Scientist: The target is a phage gp6-like head-tail connector protein from Eubacteriales.

Target sequence: MLEEVKEVLKITWDDEDVMLQRMIDQAKAYLQDLAGIELDFETASLEKGLLLDRCRYVYNNATEYFEENFQREILRMQLKAAANEKKEAMEND

Starting nanobody, numbered sequentially along the chain: QVQLQESGGGLVQAGGSLRLSCTTSGFISSINALSWFRQAPGEEREFVGAILAKGGYTDYADSVKGRFTISRDNAKNTFYLQMNSLKTEDTAVYYCAALVPLSSGSTRYELYWGQGTQVTVSS

Computed backbone of the complex, before any changes:
């Protein structure tokens, strides 16, 4: 994940790596709180895209615009998460 | 709680049109979004489209974009799925669902589901 975030931000130096990793961890926590479940950010393209875009907005001091600008993606994430919870509950009967 | 009832399903020829309705009742002021899903035999339930309760923002799956339109009538507590240019691949049971926060002010959500309405598209 760190290398992908660095690619999106055009960062070629390593002296921000600790700060960037903390930013990634906080962005994951934020999105998982919005979804209400743990998310797979490595294989799921919707959730990965949201994570990269969240990191970009955090890095560029634009967090107040994130939810407004990504309403569509956030809604799809929340609907998918809620639908999967119903499926899991039915399977664990 | 929130109750949902679909109607308007049926048999239609490919290229035709059909309008589904979903009437909501109960604790409807808590609904964050209304959505349509569909499920063909032997398939997983698939997202079709959704509308936010505030602002009326809509979103659609790529497979239906440009052919399907979601609208709502708040006076009737009803929202609609207008399906145009239907294909045999659109054959499924269609479900409406309401996205509702678990508690007031919560960021966690659950879906309330209708019973489903059958749509069959013949060639």
């Amino acid at each position: 994940m760190l290398e992908e975030v660095k690619e999106v931000l055009k960062i070629t130096w390593d002296d921000e790596d600790v700060m960037l990793q903390r930013m990634i961890d906080q962005a994951k926590a934020y999105l998982q709180d919005l979804a209400g479940i743990e998310l797979d950010f490595e294989t799921a393209s919707l959730e990965k895209g949201l994570l990269l875009d969240r990191c970009r907005y955090v890095y560029n001091n634009a967090t107040e615009y994130f939810e407004e600008n990504f309403q569509r993606e956030i809604l799809r994430m929340q609907l998918k998460a809620a639908a999967n919870e119903k499926k899991e509950a039915m399977e664990n009967d | 709680q929130v109750q949902l009832q679909e109607s308007g399903g049926g048999l239609v020829q490919a290229g035709g049109s059909l309008r589904l309705s979903c009437t909501t009742s109960g604790f409807i002021s808590s609904i964050n979004a209304l959505s349509w899903f569909r499920q063909a035999p032997g398939e997983e339930r698939e997202f079709v489209g959704a509308i936010l309760a505030k602002g009326g923002y809509t979103d659609y799956a790529d497979s239906v974009k440009g052919r399907f339109t979601i609208s709502r009538d708040n006076a009737k507590n009803t929202f609609y799925l207008q399906m145009n240019s239907l294909k045999t691949e659109d054959t499924a049971v269609y479900y409406c669902a309401a996205l509702v926060p678990l508690s007031s002010g919560s960021t966690r959500y659950e879906l309330y589901w209708g019973q489903g309405t059958q749509v069959t598209v013949s060639s």

Colleague: All structures and outcomes here are computed predictions, plausible but unverified by measurement.

Scientist: The binder's L111, in CDR3, rests against the target's A82 and A83. Can L111Y be regarded as beneficial?

Colleague: No, it is predicted to be detrimental. The variant has no reliable placement on the target, so contacts cannot explain the loss. Tyrosine's polar hydroxyl may be ill suited to this alanine patch.

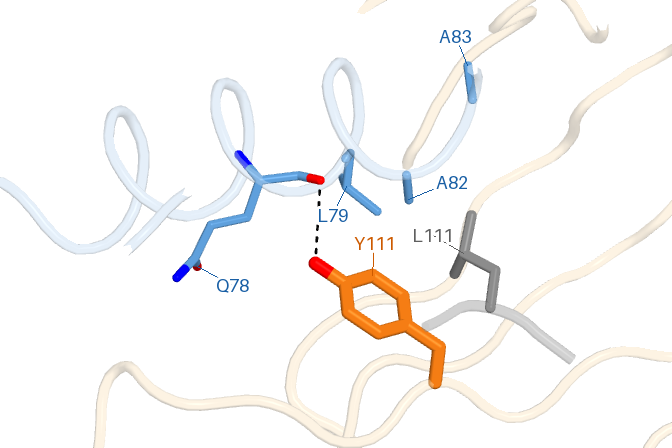
L111Y near target Q78, L79, A82 and A83, with the old side chain gray, the new one orange and target residues blue. Each close-up shows one of several predicted models, with close polar atoms joined by dashes; a bond that most other predictions lack is treated as absent in the text.

Scientist: L99, also in CDR3, touches the target's L79. What is the verdict on L99Y: tighter, looser or the same?

Colleague: Looser, by prediction, and the binding geometry becomes uncertain. A rigid ring may disrupt the fit between the two leucines.

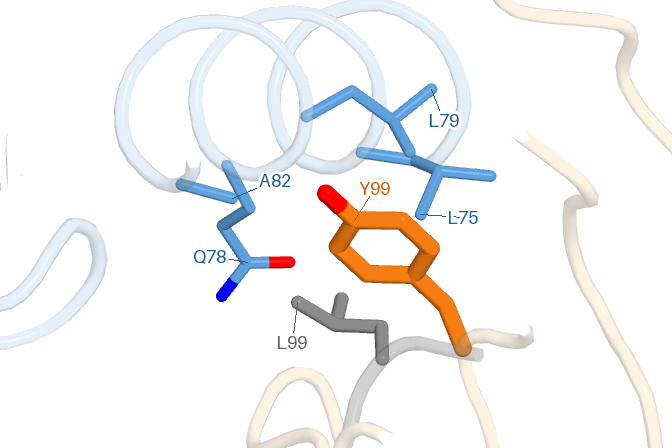
L99Y beside target L75, Q78, L79 and A82.

Scientist: CDR3's T107 lies against target D33 and hydrogen-bonds to its backbone. I wonder whether T107Y makes a weaker binder.

Colleague: Not weaker, just about equivalent in the predictions. The binder shifts, and Y107 meets target L34 and E67, with a backbone hydrogen bond to Q78. Contacts elsewhere both form and break, so the changes may cancel. The starting sequence remains the working design.

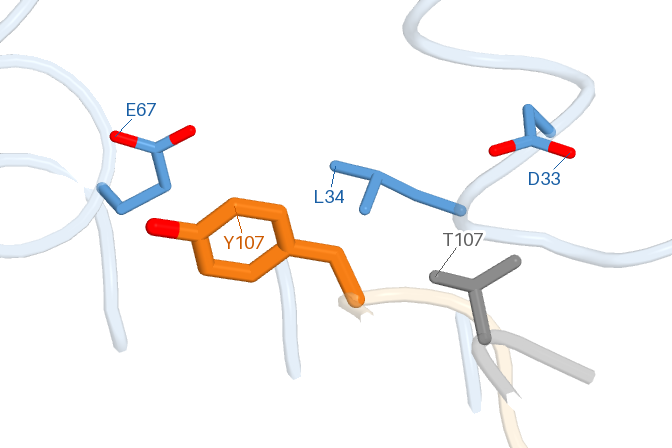
T107Y with target D33, L34 and E67.

Scientist: D59 in CDR2 forms salt bridges with target R72 and R76. Would changing it along with those last two positions, as D59Q/L99H/T107H, be a step backward?

Colleague: Yes, predicted binding worsens, and no dependable arrangement emerges. Removing the negative charge and putting a polar ring beside target L79 could both hurt, but their effects cannot be separated.

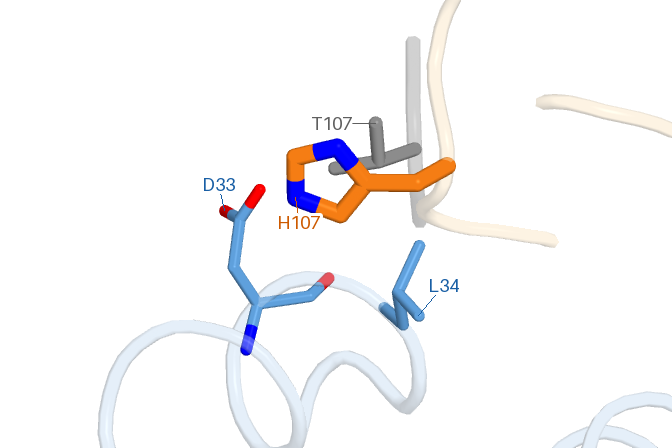
T107H, laid onto the earlier design's pose, near target D33 and L34.

Scientist: Any binding benefit from L99N/R108G/L111I? Besides the two leucines facing target L79, A82 and A83, it replaces CDR3's R108, which hydrogen-bonds to the backbone of G36 in a target loop.

Colleague: None, it is a predicted liability, with no trustworthy model of the complex. Losing the hydrophobic side chain at binder position 99 is one possible cause.

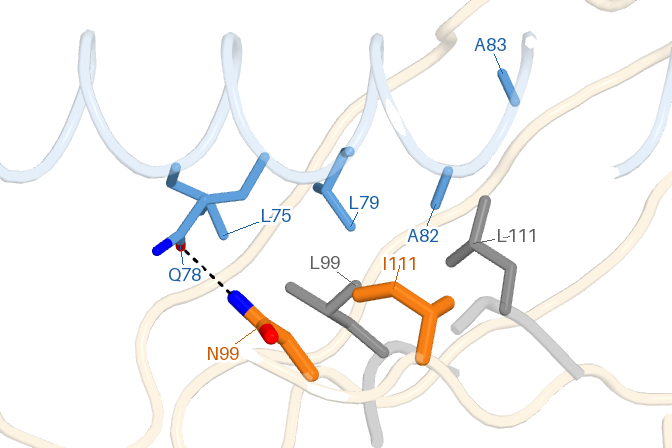
L111I and L99N with target L75, Q78, L79, A82 and A83.

Scientist: CDR1's N32 grazes target Q78, CDR2's Y57 leans on and hydrogen-bonds to target R72, and L99 meets target L79. How does predicted affinity change with N32H/Y57A/L99H?

Colleague: It falls. The new contacts are uncertain, though stripping away a ring and making position 99 more polar plausibly reduces nonpolar packing.

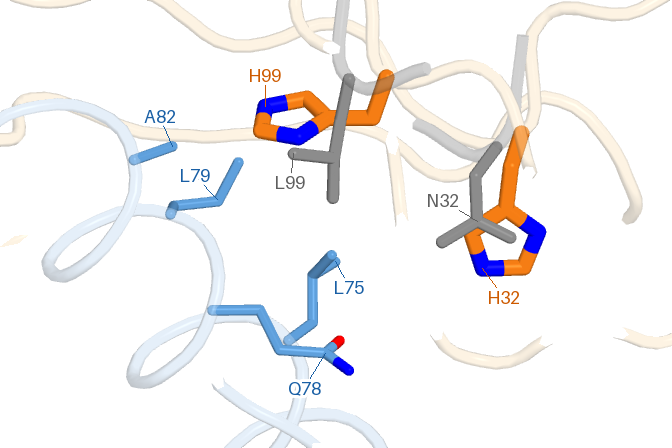
L99H and N32H near target L75, Q78, L79 and A82.

Scientist: G55 in CDR2 has no lasting contact with the target. Can G55N/Y57F, which also removes Y57's hydrogen bond to target R72, be considered beneficial?

Colleague: Yes, it is predicted to be beneficial, and it becomes the working design. N55 hydrogen-bonds to target Q71, while F57 covers target Q71 and R72, although D59 loses its packing against target R76. The new amide pairing may help, and the tyrosine hydroxyl looks dispensable, but neither substitution can take sole credit.

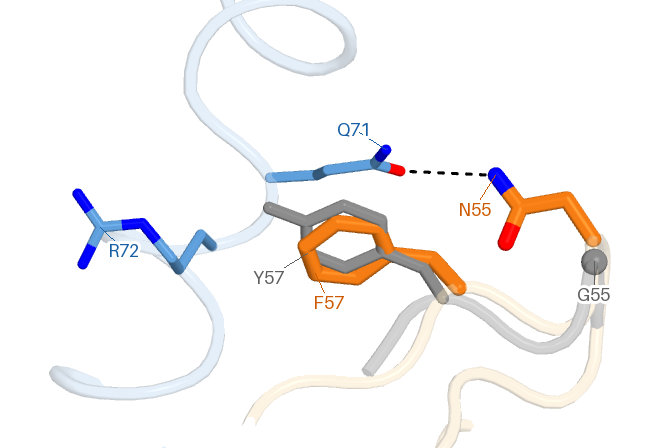
Y57F and G55N beside target Q71 and R72.

Scientist: CDR2's L52 now touches target Q71 and L75, next to F57 on target Q71 and R72. Is L52F/F57H tighter, looser or the same?

Colleague: Looser in the predictions, with no clear binding orientation. Phenylalanine might crowd the target helix, or the smaller, more polar histidine might cover it less well.

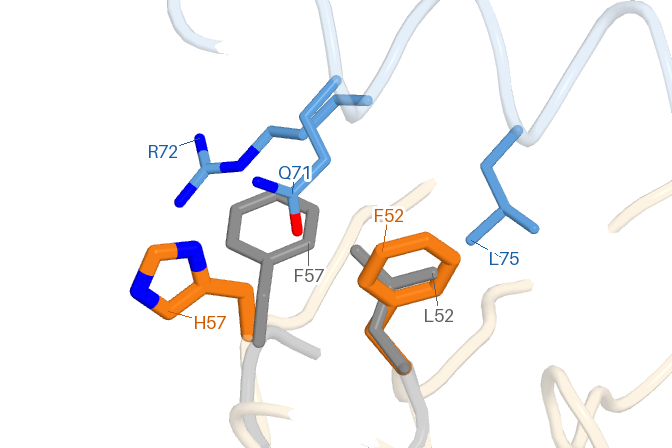
L52F and F57H with target Q71, R72 and L75.

Scientist: The binder's A33, in CDR1, only brushes target L75, and N55 bonds to target Q71. Could you tell me whether A33M/N55S weakens binding?

Colleague: Yes, it is expected to be a far weaker binder, and its contacts cannot be assigned with confidence. Methionine may lack room, or serine may be too short to reach target Q71.

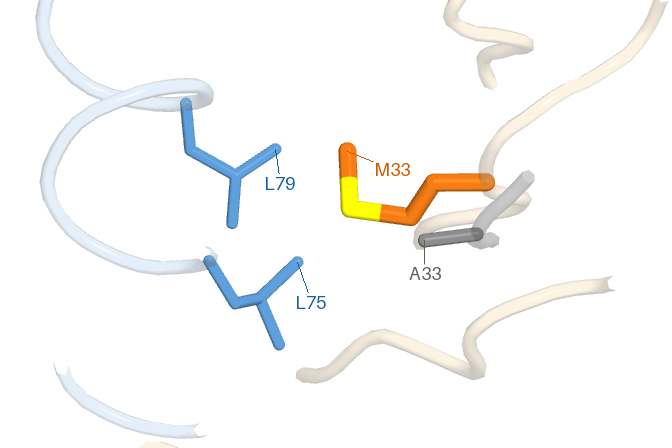
Binder A33M near target L75 and L79.

Scientist: In the working design, R108 lies against target D33. Would R108G be a step backward?

Colleague: No, a predicted step forward, and it joins the working design. G108 just skims target D33, A35 and G36, so contacts don't explain the gain. Glycine may let CDR3 settle more easily. This also suggests that the leucine substitutions caused the loss in L99N/R108G/L111I, although that variant has a different background.

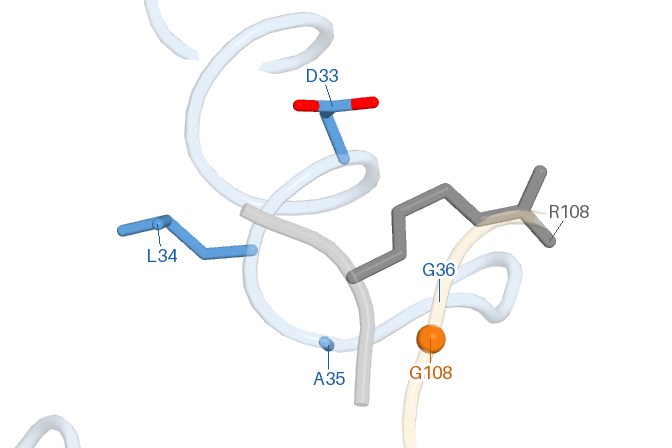
R108G beside target D33, L34, A35 and G36.

Scientist: Any benefit from L99S, replacing the leucine that sits against target L79?

Colleague: None, it is a large predicted liability. S99 keeps no consistent contact with the target. Serine is probably too small and polar to replace the packing. Since tyrosine also does poorly, this position seems to need both leucine's shape and its nonpolar character.

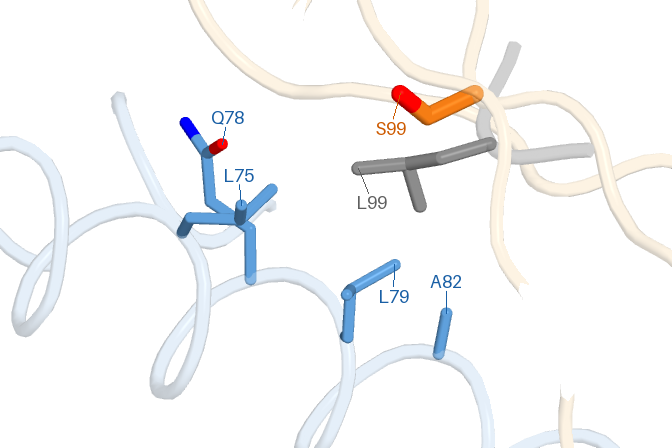
L99S with target L75, Q78, L79 and A82.

Scientist: F57 covers target Q71 and R72, while D59 touches target R72 and forms a salt bridge with R76. Describe the change in predicted affinity from F57R/D59E.

Colleague: It falls sharply. R57 hydrogen-bonds to target Q71 but brings positive charge close to target R72. E59 keeps the salt bridge, yet the binder's Y60 loses its backbone hydrogen bond to target R76. Repulsion, the longer acid displacing that arginine, or both may be responsible.

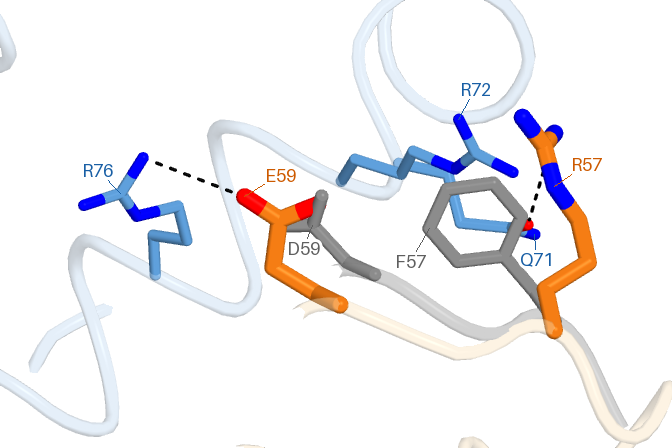
D59E and F57R near target Q71, R72 and R76.

Scientist: L52 contacts target Q71 and L75, N55 bonds to target Q71, and G108 skims the target around G36. Can L52R/N55D/G108E be regarded as beneficial?

Colleague: No, it is predicted to be highly detrimental. R52 hydrogen-bonds to target Q71 but leaves L75. D55 hardly reaches target Q71, and E108 only grazes target G36. The lost contacts may matter, as may the cost of drawing unpaired charges partly out of water.

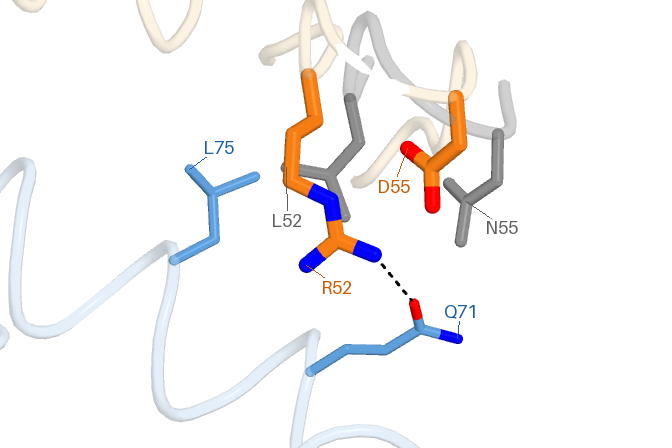
L52R and N55D beside target Q71 and L75.

Scientist: D59Y replaces the aspartate that touches target R72 and pairs with R76. Your verdict: tighter, looser or the same?

Colleague: Much looser, as modelled. Y59 lies against both arginines, but the salt bridge is gone, as is binder Y60's backbone hydrogen bond to target R76. Packing apparently cannot replace a short acid at this positively charged patch.

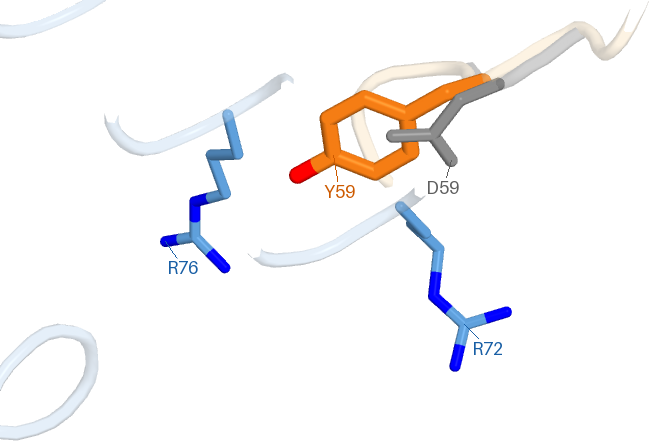
D59Y with target R72 and R76.

Scientist: T107 now only brushes target D33 and G36, while L111 rests on target A82 and A83. I wonder if T107N/L111M gives a weaker binder.

Colleague: Not weaker, just about equivalent by prediction, so the working design is unchanged. N107 hydrogen-bonds to target D33, M111 reaches target L79 as well as both alanines, and framework W113 gains contact with target A83. The cost of immobilizing flexible side chains may offset these additions.

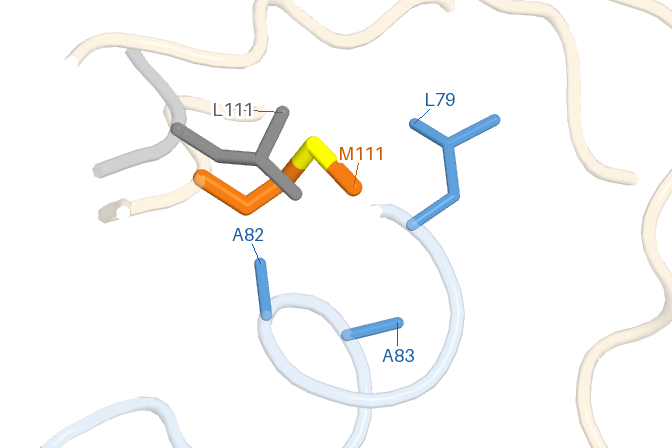
L111M near target L79, A82 and A83.

Scientist: CDR3's Y109 leans on target Q78, and L52 on target Q71 and L75. Would L52R/Y109L be a step backward?

Colleague: No, a step forward in predicted binding, and this becomes the working design. R52 lies along target L75 and hydrogen-bonds to Q78, which L109 also touches. F57 gains contact with target L75 and D59 a salt bridge with target R72, though binder K65 comes near that same positive charge.

Arginine can offer both a nonpolar stem and a hydrogen-bonding tip. It takes different partners in L52R/N55D/G108E, so its value may depend on its neighbors, or the gain may come from L109.

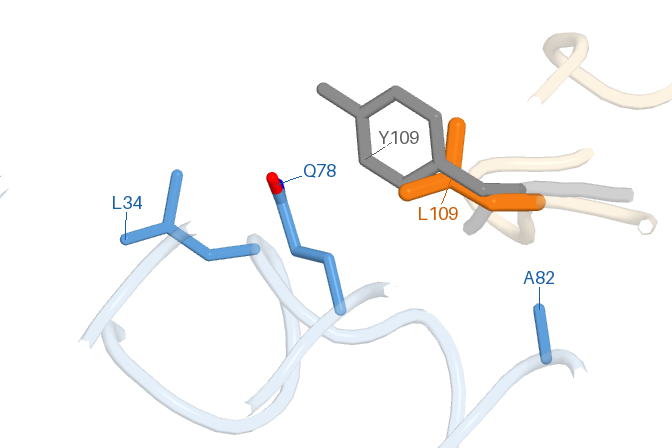
Y109L with target L34, Q78 and A82.

Scientist: F57 now covers target Q71, R72 and L75, G108 grazes target G36, and L111 sits on target A82 and A83. Any binding benefit from F57Y/G108R/L111W?

Colleague: Yes, a predicted benefit, and all three are carried forward. Y57 keeps the same partners, and R108 hydrogen-bonds to the backbone of target G36. W111 spreads across target Q78, L79 and A82 and bonds to Q78's backbone.

The binder also shifts. Framework F37 gains target L79 and A82, and framework E44 forms a salt bridge with target K87, while binder S35, F47 and D59 lose packing against target L79, R76 and R72, respectively. Tryptophan's broad ring and NH donor may fit this helix in a way tyrosine cannot, but its contribution is not isolated from the two reversions.

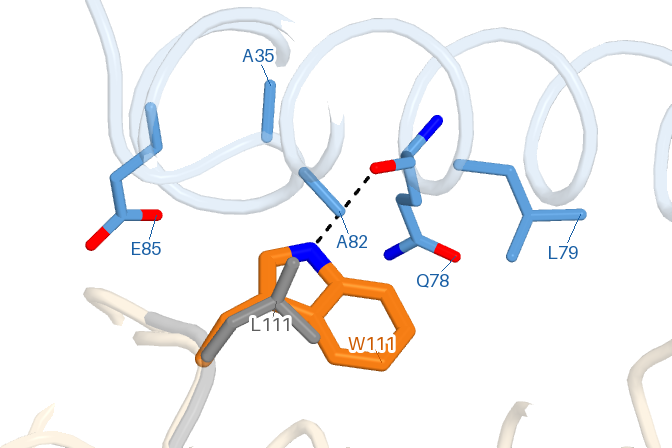
L111W, with the old binder laid onto the new pose, near target A35, Q78, L79, A82 and E85.

Scientist: Which design ranks best overall?

Colleague: That last variant, which differs from the start by L52R/G55N/Y109L/L111W. Its predicted binding is far better than the starting design's, with moderate confidence in the modelled interface.

Final sequence: QVQLQESGGGLVQAGGSLRLSCTTSGFISSINALSWFRQAPGEEREFVGAIRAKNGYTDYADSVKGRFTISRDNAKNTFYLQMNSLKTEDTAVYYCAALVPLSSGSTRLEWYWGQGTQVTVSS

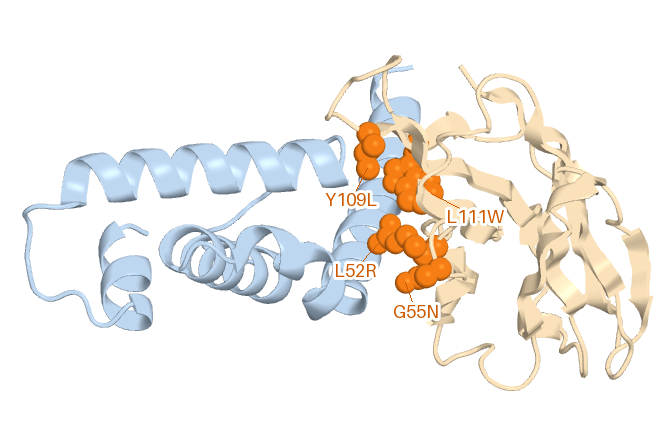
The whole final complex, with the target pale blue, the binder pale orange and side chains that differ from the start as orange spheres.

Scientist: What does this target want from a binder?

Colleague: The predictions favor nonpolar cover over the target's helical face at L75, L79, A82 and A83, supplied largely by binder F37, F47, A50, W111 and W113. The clearest single-substitution evidence supports keeping leucine at binder position 99, near target Q78 and L79, and aspartate at 59, paired with target R76.

Around that core, they favor phenylalanine or tyrosine at binder position 57, asparagine at 55 for target Q71, and arginine at 52 for target L75 and Q78, together with leucine at 109. These choices, like tryptophan at 111, are supported only in combination. Binder position 107 tolerates tyrosine or asparagine, and both glycine and arginine at 108 appear in improved variants.

The predictions argue against polar or aromatic replacements at 99, removing the acid at 59, and tyrosine at 111. Less directly, they discourage lengthening that acid, placing positive charge at 57 beside target R72, or swapping N55 for serine or aspartate.